The target is the bacterial plasmid pRiA4b Orf3-like domain-containing protein.

Target sequence: MKVYQLRVSIIGLARVYRIIEASEDCTLDDLHDEIFDAFDRFDPHLYSFFITRKDTDSFRAIYDAPEFTHPDNTEPFMGEAAKDSAAETRIGDIGLKEKEVFHYLFDFGDDWWHRIRVQSVKEVKAPKEVIRITKSVGNSPPQYPDYEDEEFDEEDE

Starting minibinder: QFLIRYGNYDAVFAVPLDPSLSKRERKRLMRRIRAEIKEEFPDYGRVDSIKHGGIVYFFVNEKLSEEERRLR

Structure prediction before any mutation:
Amino acid sequence: MKVYQLRVSIIGLARVYRIIEASEDCTLDDLHDEIFDAFDRFDPHLYSFFITRKDTDSFRAIYDAPEFTHPDNTEPFMGEAAKDSAAETRIGDIGLKEKEVFHYLFDFGDDWWHRIRVQSVKEVKAPKEVIRITKSVGNSPPQYPDYEDEEFDEEDE
Amino acid sequence: QFLIRYGNYDAVFAVPLDPSLSKRERKRLMRRIRAEIKEEFPDYGRVDSIKHGGIVYFFVNEKLSEEERRLR
Repeated sequence: MKVYQLRVSIIGLARVYRIIEASEDCTLDDLHDEIFDAFDRFDPHLYSFFITRKDTDSFRAIYDAPEFTHPDNTEPFMGEAAKDSAAETRIGDIGLKEKEVFHYLFDFGDDWWHRIRVQSVKEVKAPKEVIRITKSVGNSPPQYPDYEDEEFDEEDE
Repeated sequence: QFLIRYGNYDAVFAVPLDPSLSKRERKRLMRRIRAEIKEEFPDYGRVDSIKHGGIVYFFVNEKLSEEERRLR
């Protein structure tokens, strides 16, 4: 069974990151749940994964990558094509390789962007699936800042 | 009142994105709108949004049972 070690950081706050260990049979929806918990979020929203396979700062390039989205967001909207469900996509089926980077957007209104780097892919003789946070570095910003927005997440342009 | 049907739910509010707003101002506006929707639709556990054509559409989802609503 392949196990991935994923470094997840908030774009614009690269010193705030988590390491998530996930087995290949976990879905992208399972990964979303773990990222949601890893950054202390409490209010659920729609999300998408974009399988960019490269570290890029171009949001145009990210949006052009294959997208896997919240299961409630898969229907065509306003003439757009239907989208693949993260809940029906196993991490192992994507074929991610070590050092590849992909992207995760949480909350399409507030645009919480994350960079996910595949740090390692290891073969393990574990009979159980695993998904867990193995390292937490830096304090996560609050999901909704209490007053004037401080430059938490978007001023890296 | 619902404006647009999407999948299993309807849009309850839509706002054009004002390009003159800063990113910070836009986020404050989105948070204010989301809070008003939660107040108007307390039976729902999630307020979702989708951007299309320069407009942000807001949806309510995850209708709560009375038990779930009492716990929130």

Every structure and every change in binding described here is computed rather than measured.

## Design 1: Y57N

The binder's Y57, on strand 4, rests against the target's F77. The way I see it, Y57N is a predicted loss for binding. No reliable complex emerges, but a small polar amide probably covers a phenyl ring poorly. The starting sequence remains the working design.

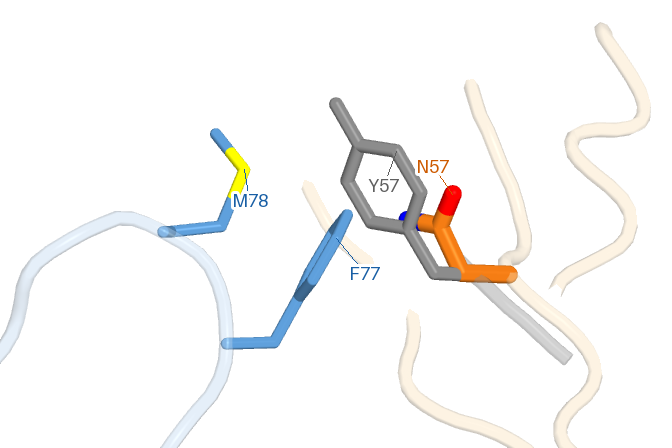
Y57N beside target F77 and M78, with the old side chain gray, the new one orange and target residues blue. Throughout, dashed lines are the polar contacts of just the one model drawn; the text counts only contacts that most of the models share.

## Design 2: D48I+Y57T

D48, on strand 3, lies against target L46, and Y57 against target F77. Compared with the working design, this pair is predicted to reduce affinity and is dropped. The binder's placement is uncertain. Losing the aromatic ring may again matter, though D48I could contribute.

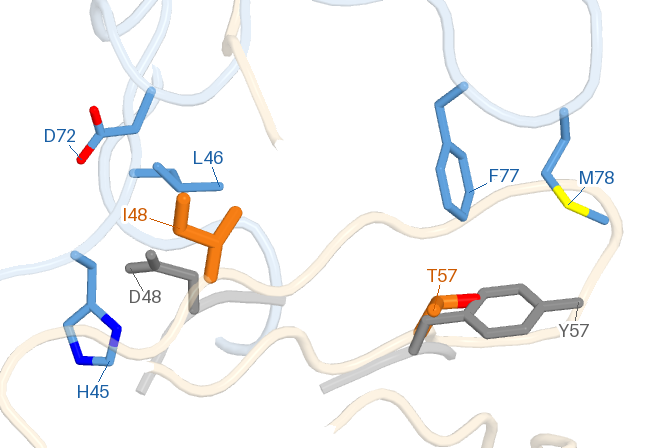
D48I+Y57T, overlaid on the earlier pose, near target L46 and F77.

## Design 3: N8A

The binder's loop residue N8 has no lasting target contact. The N8A mutation is predicted to be neutral for affinity and is not kept. Alanine just grazes target E75, while binder Y6 stops packing against that residue, apparently a minor exchange.

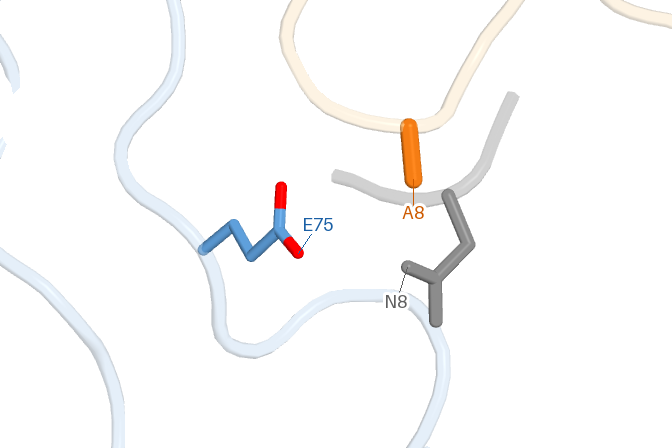
N8A beside target E75.

## Design 4: G45E+R46S

On strand 3, G45 brushes target D43 and P44, while R46 leans on P44 and forms a salt bridge with target D72. With G45E+R46S, the binder is expected to bind less readily, so neither is retained. There is no dependable structure to inspect; removing the charge pair is one plausible cause.

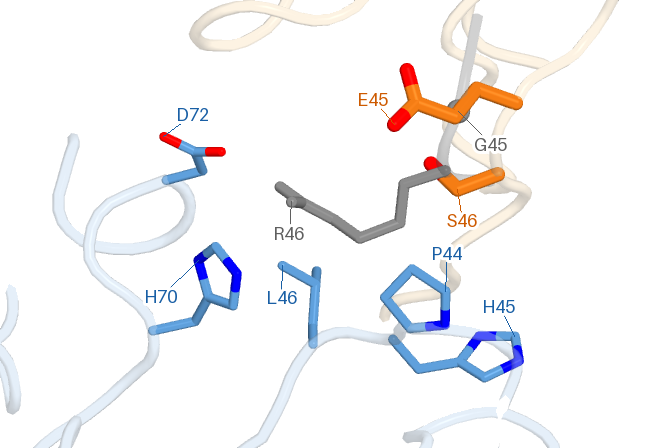
G45E+R46S near target P44 and D72.

## Design 5: R46S+I50M+H52K

Along strand 3, R46 pairs with target D72, I50 touches target L46 and F77, and H52 meets target F77, M78 and E80. I read this trio as a predicted loss for binding, and the working design stands. Its contacts cannot be placed reliably, and any of these mutations could be responsible.

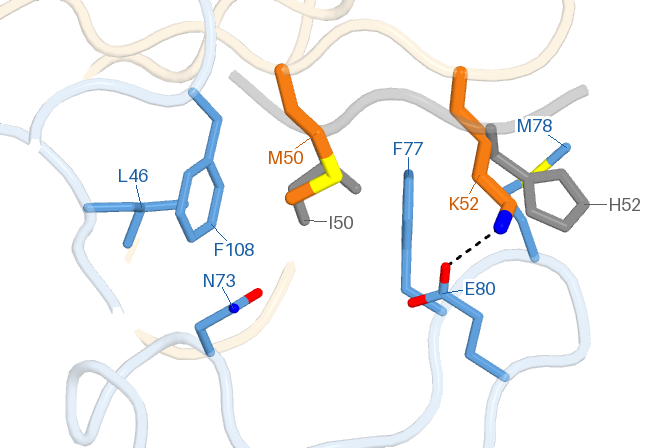
I50M and H52K among target L46, F77, M78 and E80.

## Design 6: G45E+S49V+G53D

S49, on strand 3, hydrogen-bonds to the backbone of target G109. G45 skims target D43 and P44, and loop residue G53 has no steady partner. Relative to the working design, the combination is predicted to enhance affinity and is carried forward.

V49 nestles against target F108 and G109, while binder E45 and D53 make no lasting contact. Binder M30 now reaches G109, although Y6 lets go of target N73. Valine suits strands and adds nonpolar surface, a possible explanation, but its effect is not isolated.

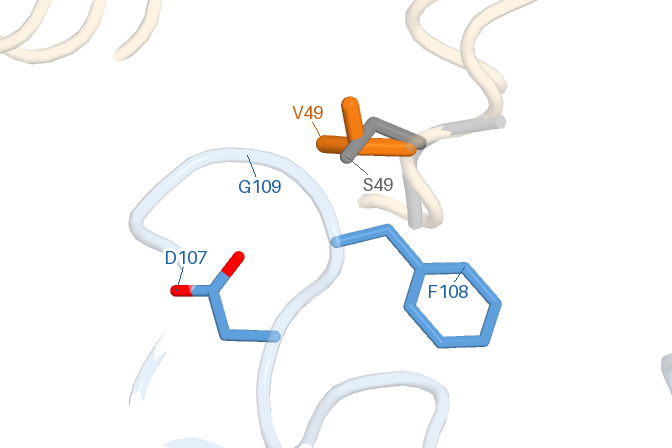
S49V beside target D107, F108 and G109.

## Design 7: K51R

K51, on strand 3, hydrogen-bonds to the target's F108 backbone and pairs with its D111. The K51R mutation leaves computed affinity about the same, so lysine stays. Arginine reproduces both interactions, suggesting that either positive side chain serves.

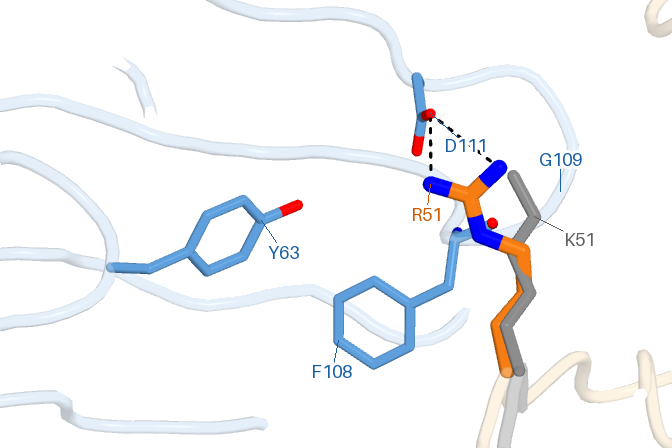
K51R near target F108 and D111.

## Design 8: R46S+K51R

R46 engages target P44 and D72; K51 engages target F108 and D111. Carrying both mutations, the binder is modelled as binding less readily, and they are discarded.

S46 loses steady contact, whereas R51 keeps its partners and adds a hydrogen bond to the target's G109 backbone. Because K51R alone is neutral, R46S is the likely cause: serine has neither arginine's reach nor its charge.

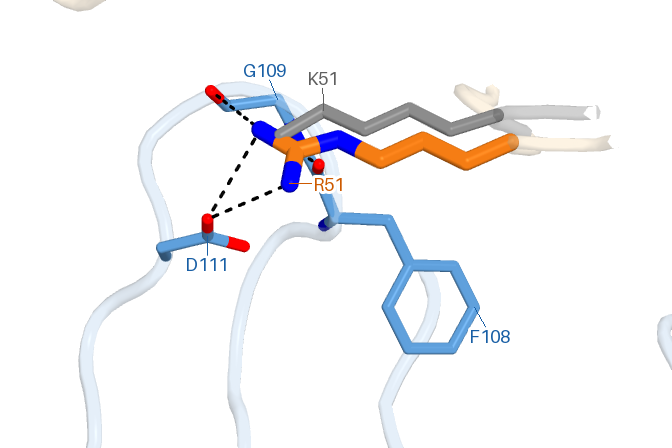
K51R with target F108, G109 and D111.

## Design 9: R28K+R34N

On helix 1, R28 contacts target Y147. R34 hydrogen-bonds to target H45 and Y144 and forms salt bridges with target D107 and D110. As I see it, this pair is a large predicted loss for binding, and both arginines stay.

No trustworthy complex results. Short, neutral asparagine seems ill suited to the target's aspartates, but R28K may share the blame.

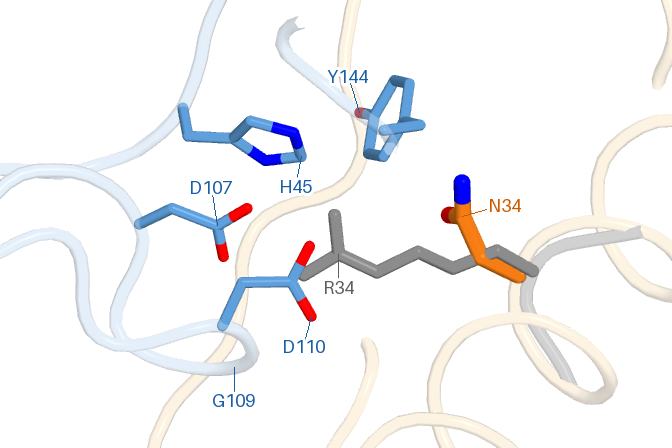
R34N, overlaid on the earlier pose, near target H45, D107, D110 and Y144.

## Design 10: R24F+R46L+D48N

R24, on helix 1, only grazes target Y147, while R46 meets target P44 and D72, and D48 meets target L46. Against the working design, these mutations are predicted to reduce affinity sharply and are rejected. The bound arrangement is unresolved, but giving up positive charges near such an acidic surface is plausibly costly.

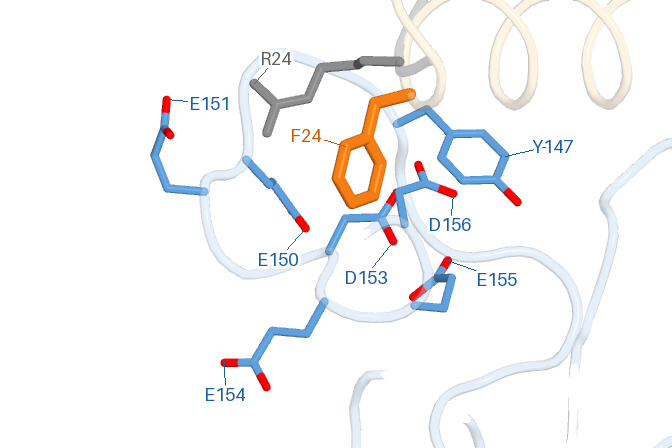
R24F, overlaid on the earlier pose, near target Y147, E150 and E154.

## Design 11: Y9L

Y9, on strand 2, has no consistent target contact. The Y9L mutation enhances predicted affinity and joins the working design. Leucine has no steady partner here either, but binder Y6 regains its packing and hydrogen bonds with target N73. The benefit may therefore be indirect, with the smaller side chain letting Y6 settle.

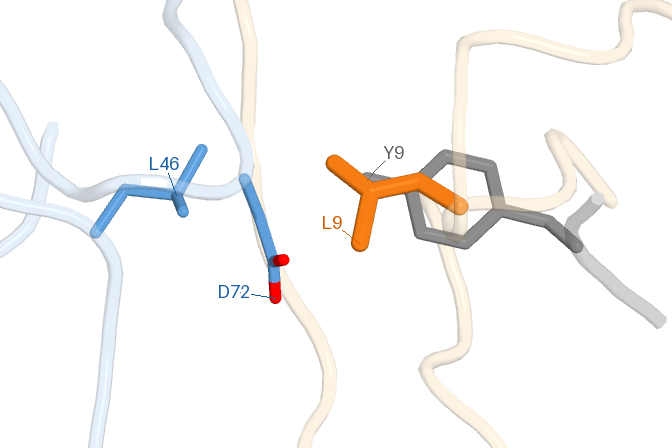
Y9L near target L46 and D72.

## Design 12: K23R

K23, on helix 1, lightly touches target D156. With K23R, the binder is expected to bind as before, and the mutation is set aside. Arginine finds no stable partner and binder R46 slips off target H45. Keeping the positive charge may be enough here.

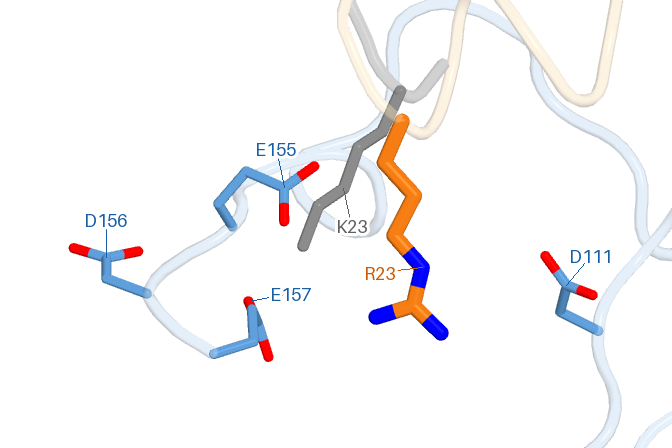
K23R near target E155, D156 and E157.

## Design 13: K38R+R46S+H52K

K38, on helix 1, pairs with target D43. R46 contacts target P44, H45 and D72, and H52 contacts target F77, M78 and E80. To my eye, the result is a predicted loss for binding, so nothing carries over.

R38 preserves its salt bridge, and K52 keeps its packing while forming one with target E80. S46 retains only target P44, again pointing to the missing D72 salt bridge as a likely cost.

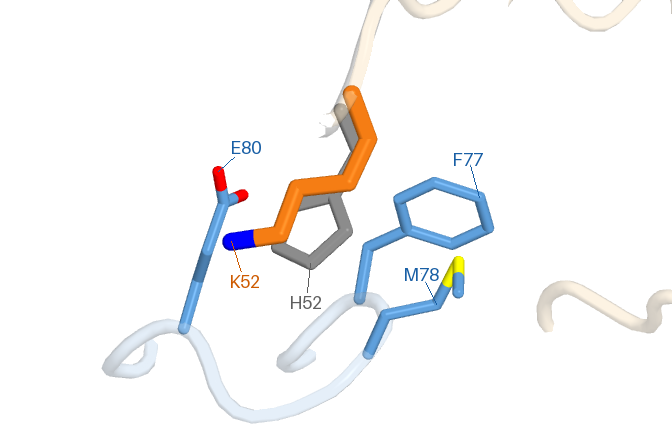
H52K beside target F77, M78 and E80.

## Design 14: Y6R+K27R+H52W

Y6, on strand 1, hydrogen-bonds to target N73 and the E75 backbone and touches target F77. K27, on helix 1, pairs with target D156, and H52 hydrogen-bonds to target E80 beside F77 and M78. This set is predicted to enhance affinity over the working design, and replaces it.

R6 keeps tyrosine's contacts. R27 instead lies along target D110, W112 and Y147, hydrogen-bonding to the D110 backbone. W52 covers target F77 and M78 but gives up E80. Broader packing by R27 or W52 could explain the gain, though neither is tested alone.

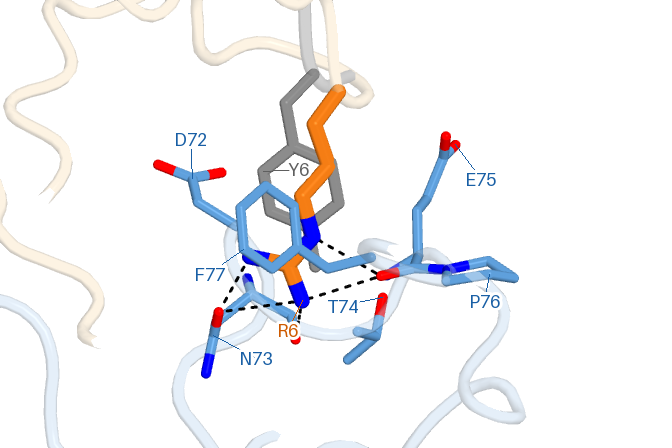
Y6R near target N73, E75 and F77.

## Design 15: R6Y+K38R

R6 contacts target N73, E75 and F77, and K38 pairs with target D43. The R6Y+K38R mutations enhance modelled affinity, and both are kept.

Each position retains its partners. Elsewhere, binder R24 gains a salt bridge with target E150, and binder I4 leaves target F77. These contacts do not clearly explain the improvement.

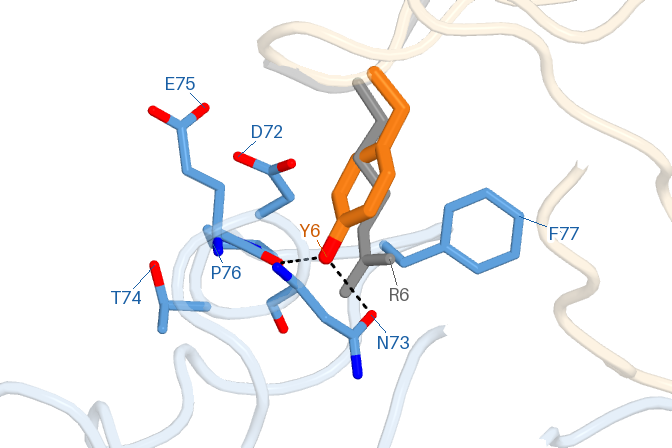
R6Y near target N73, E75 and F77.

## Design 16: R26Q+R27K+K51R

R26, on helix 1, bonds to the target's G109 backbone and pairs with its D111. R27 spans target D110, D111, W112, Y147 and E154, while K51 meets target F108 and D111. Thus mutated, the binder is predicted to bind less readily, and the working design stands.

Q26 has no steady partner, K27 holds only target D110, and R51 keeps lysine's contacts. Since K51R was neutral earlier, the lost helix contacts are the likelier cause.

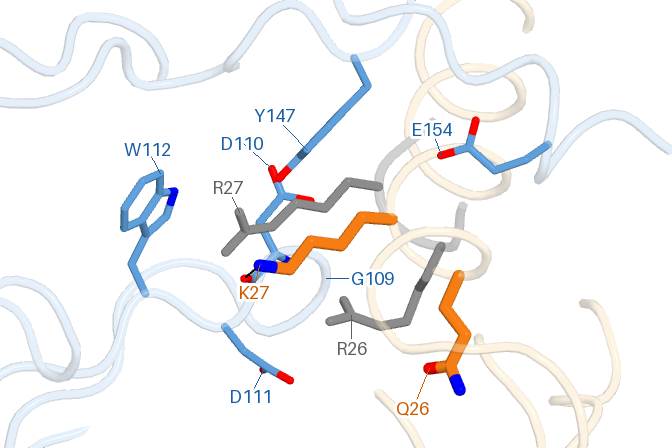
R26Q and R27K near target D110, D111, W112, Y147 and E154.

## What the target wants

Design 15 is the best overall, with far better predicted binding than the start. It carries Y9L+K27R+K38R+G45E+S49V+H52W+G53D.

Final sequence: QFLIRYGNLDAVFAVPLDPSLSKRERRRLMRRIRAEIREEFPDYERVDVIKWDGIVYFFVNEKLSEEERRLR

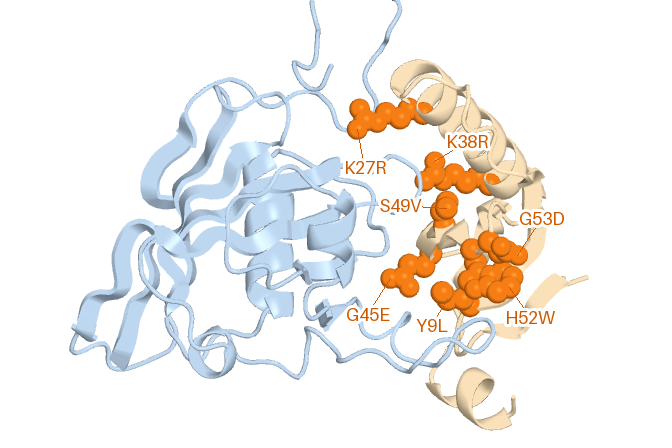
The final complex, with the target pale blue, the binder pale orange and side chains that differ from the start as orange spheres.

The predictions favor long, positive side chains facing the target's acidic loops. On the binder's helix, R26 pairs with target D111, R27 with E154, R34 with D107 and D110, and R38 with D43. On strand 3, R46 pairing with target D72 has the clearest support, while position 51 accepts lysine or arginine.

They also favor nonpolar cover for the target's hydrophobic loop residues. Binder Y6, W52, Y57 and F59 surround target F77 with rings, I50 spans target L46 and F77, and V49 meets target F108. Leucine is preferred to tyrosine at binder position 9.

The changes to avoid, by these predictions, are a small polar residue at binder position 57 and the loss of arginine at 46. Replacing the helix arginines at 26, 27, 28 and 34 also looks risky, although that evidence comes only from combined mutations.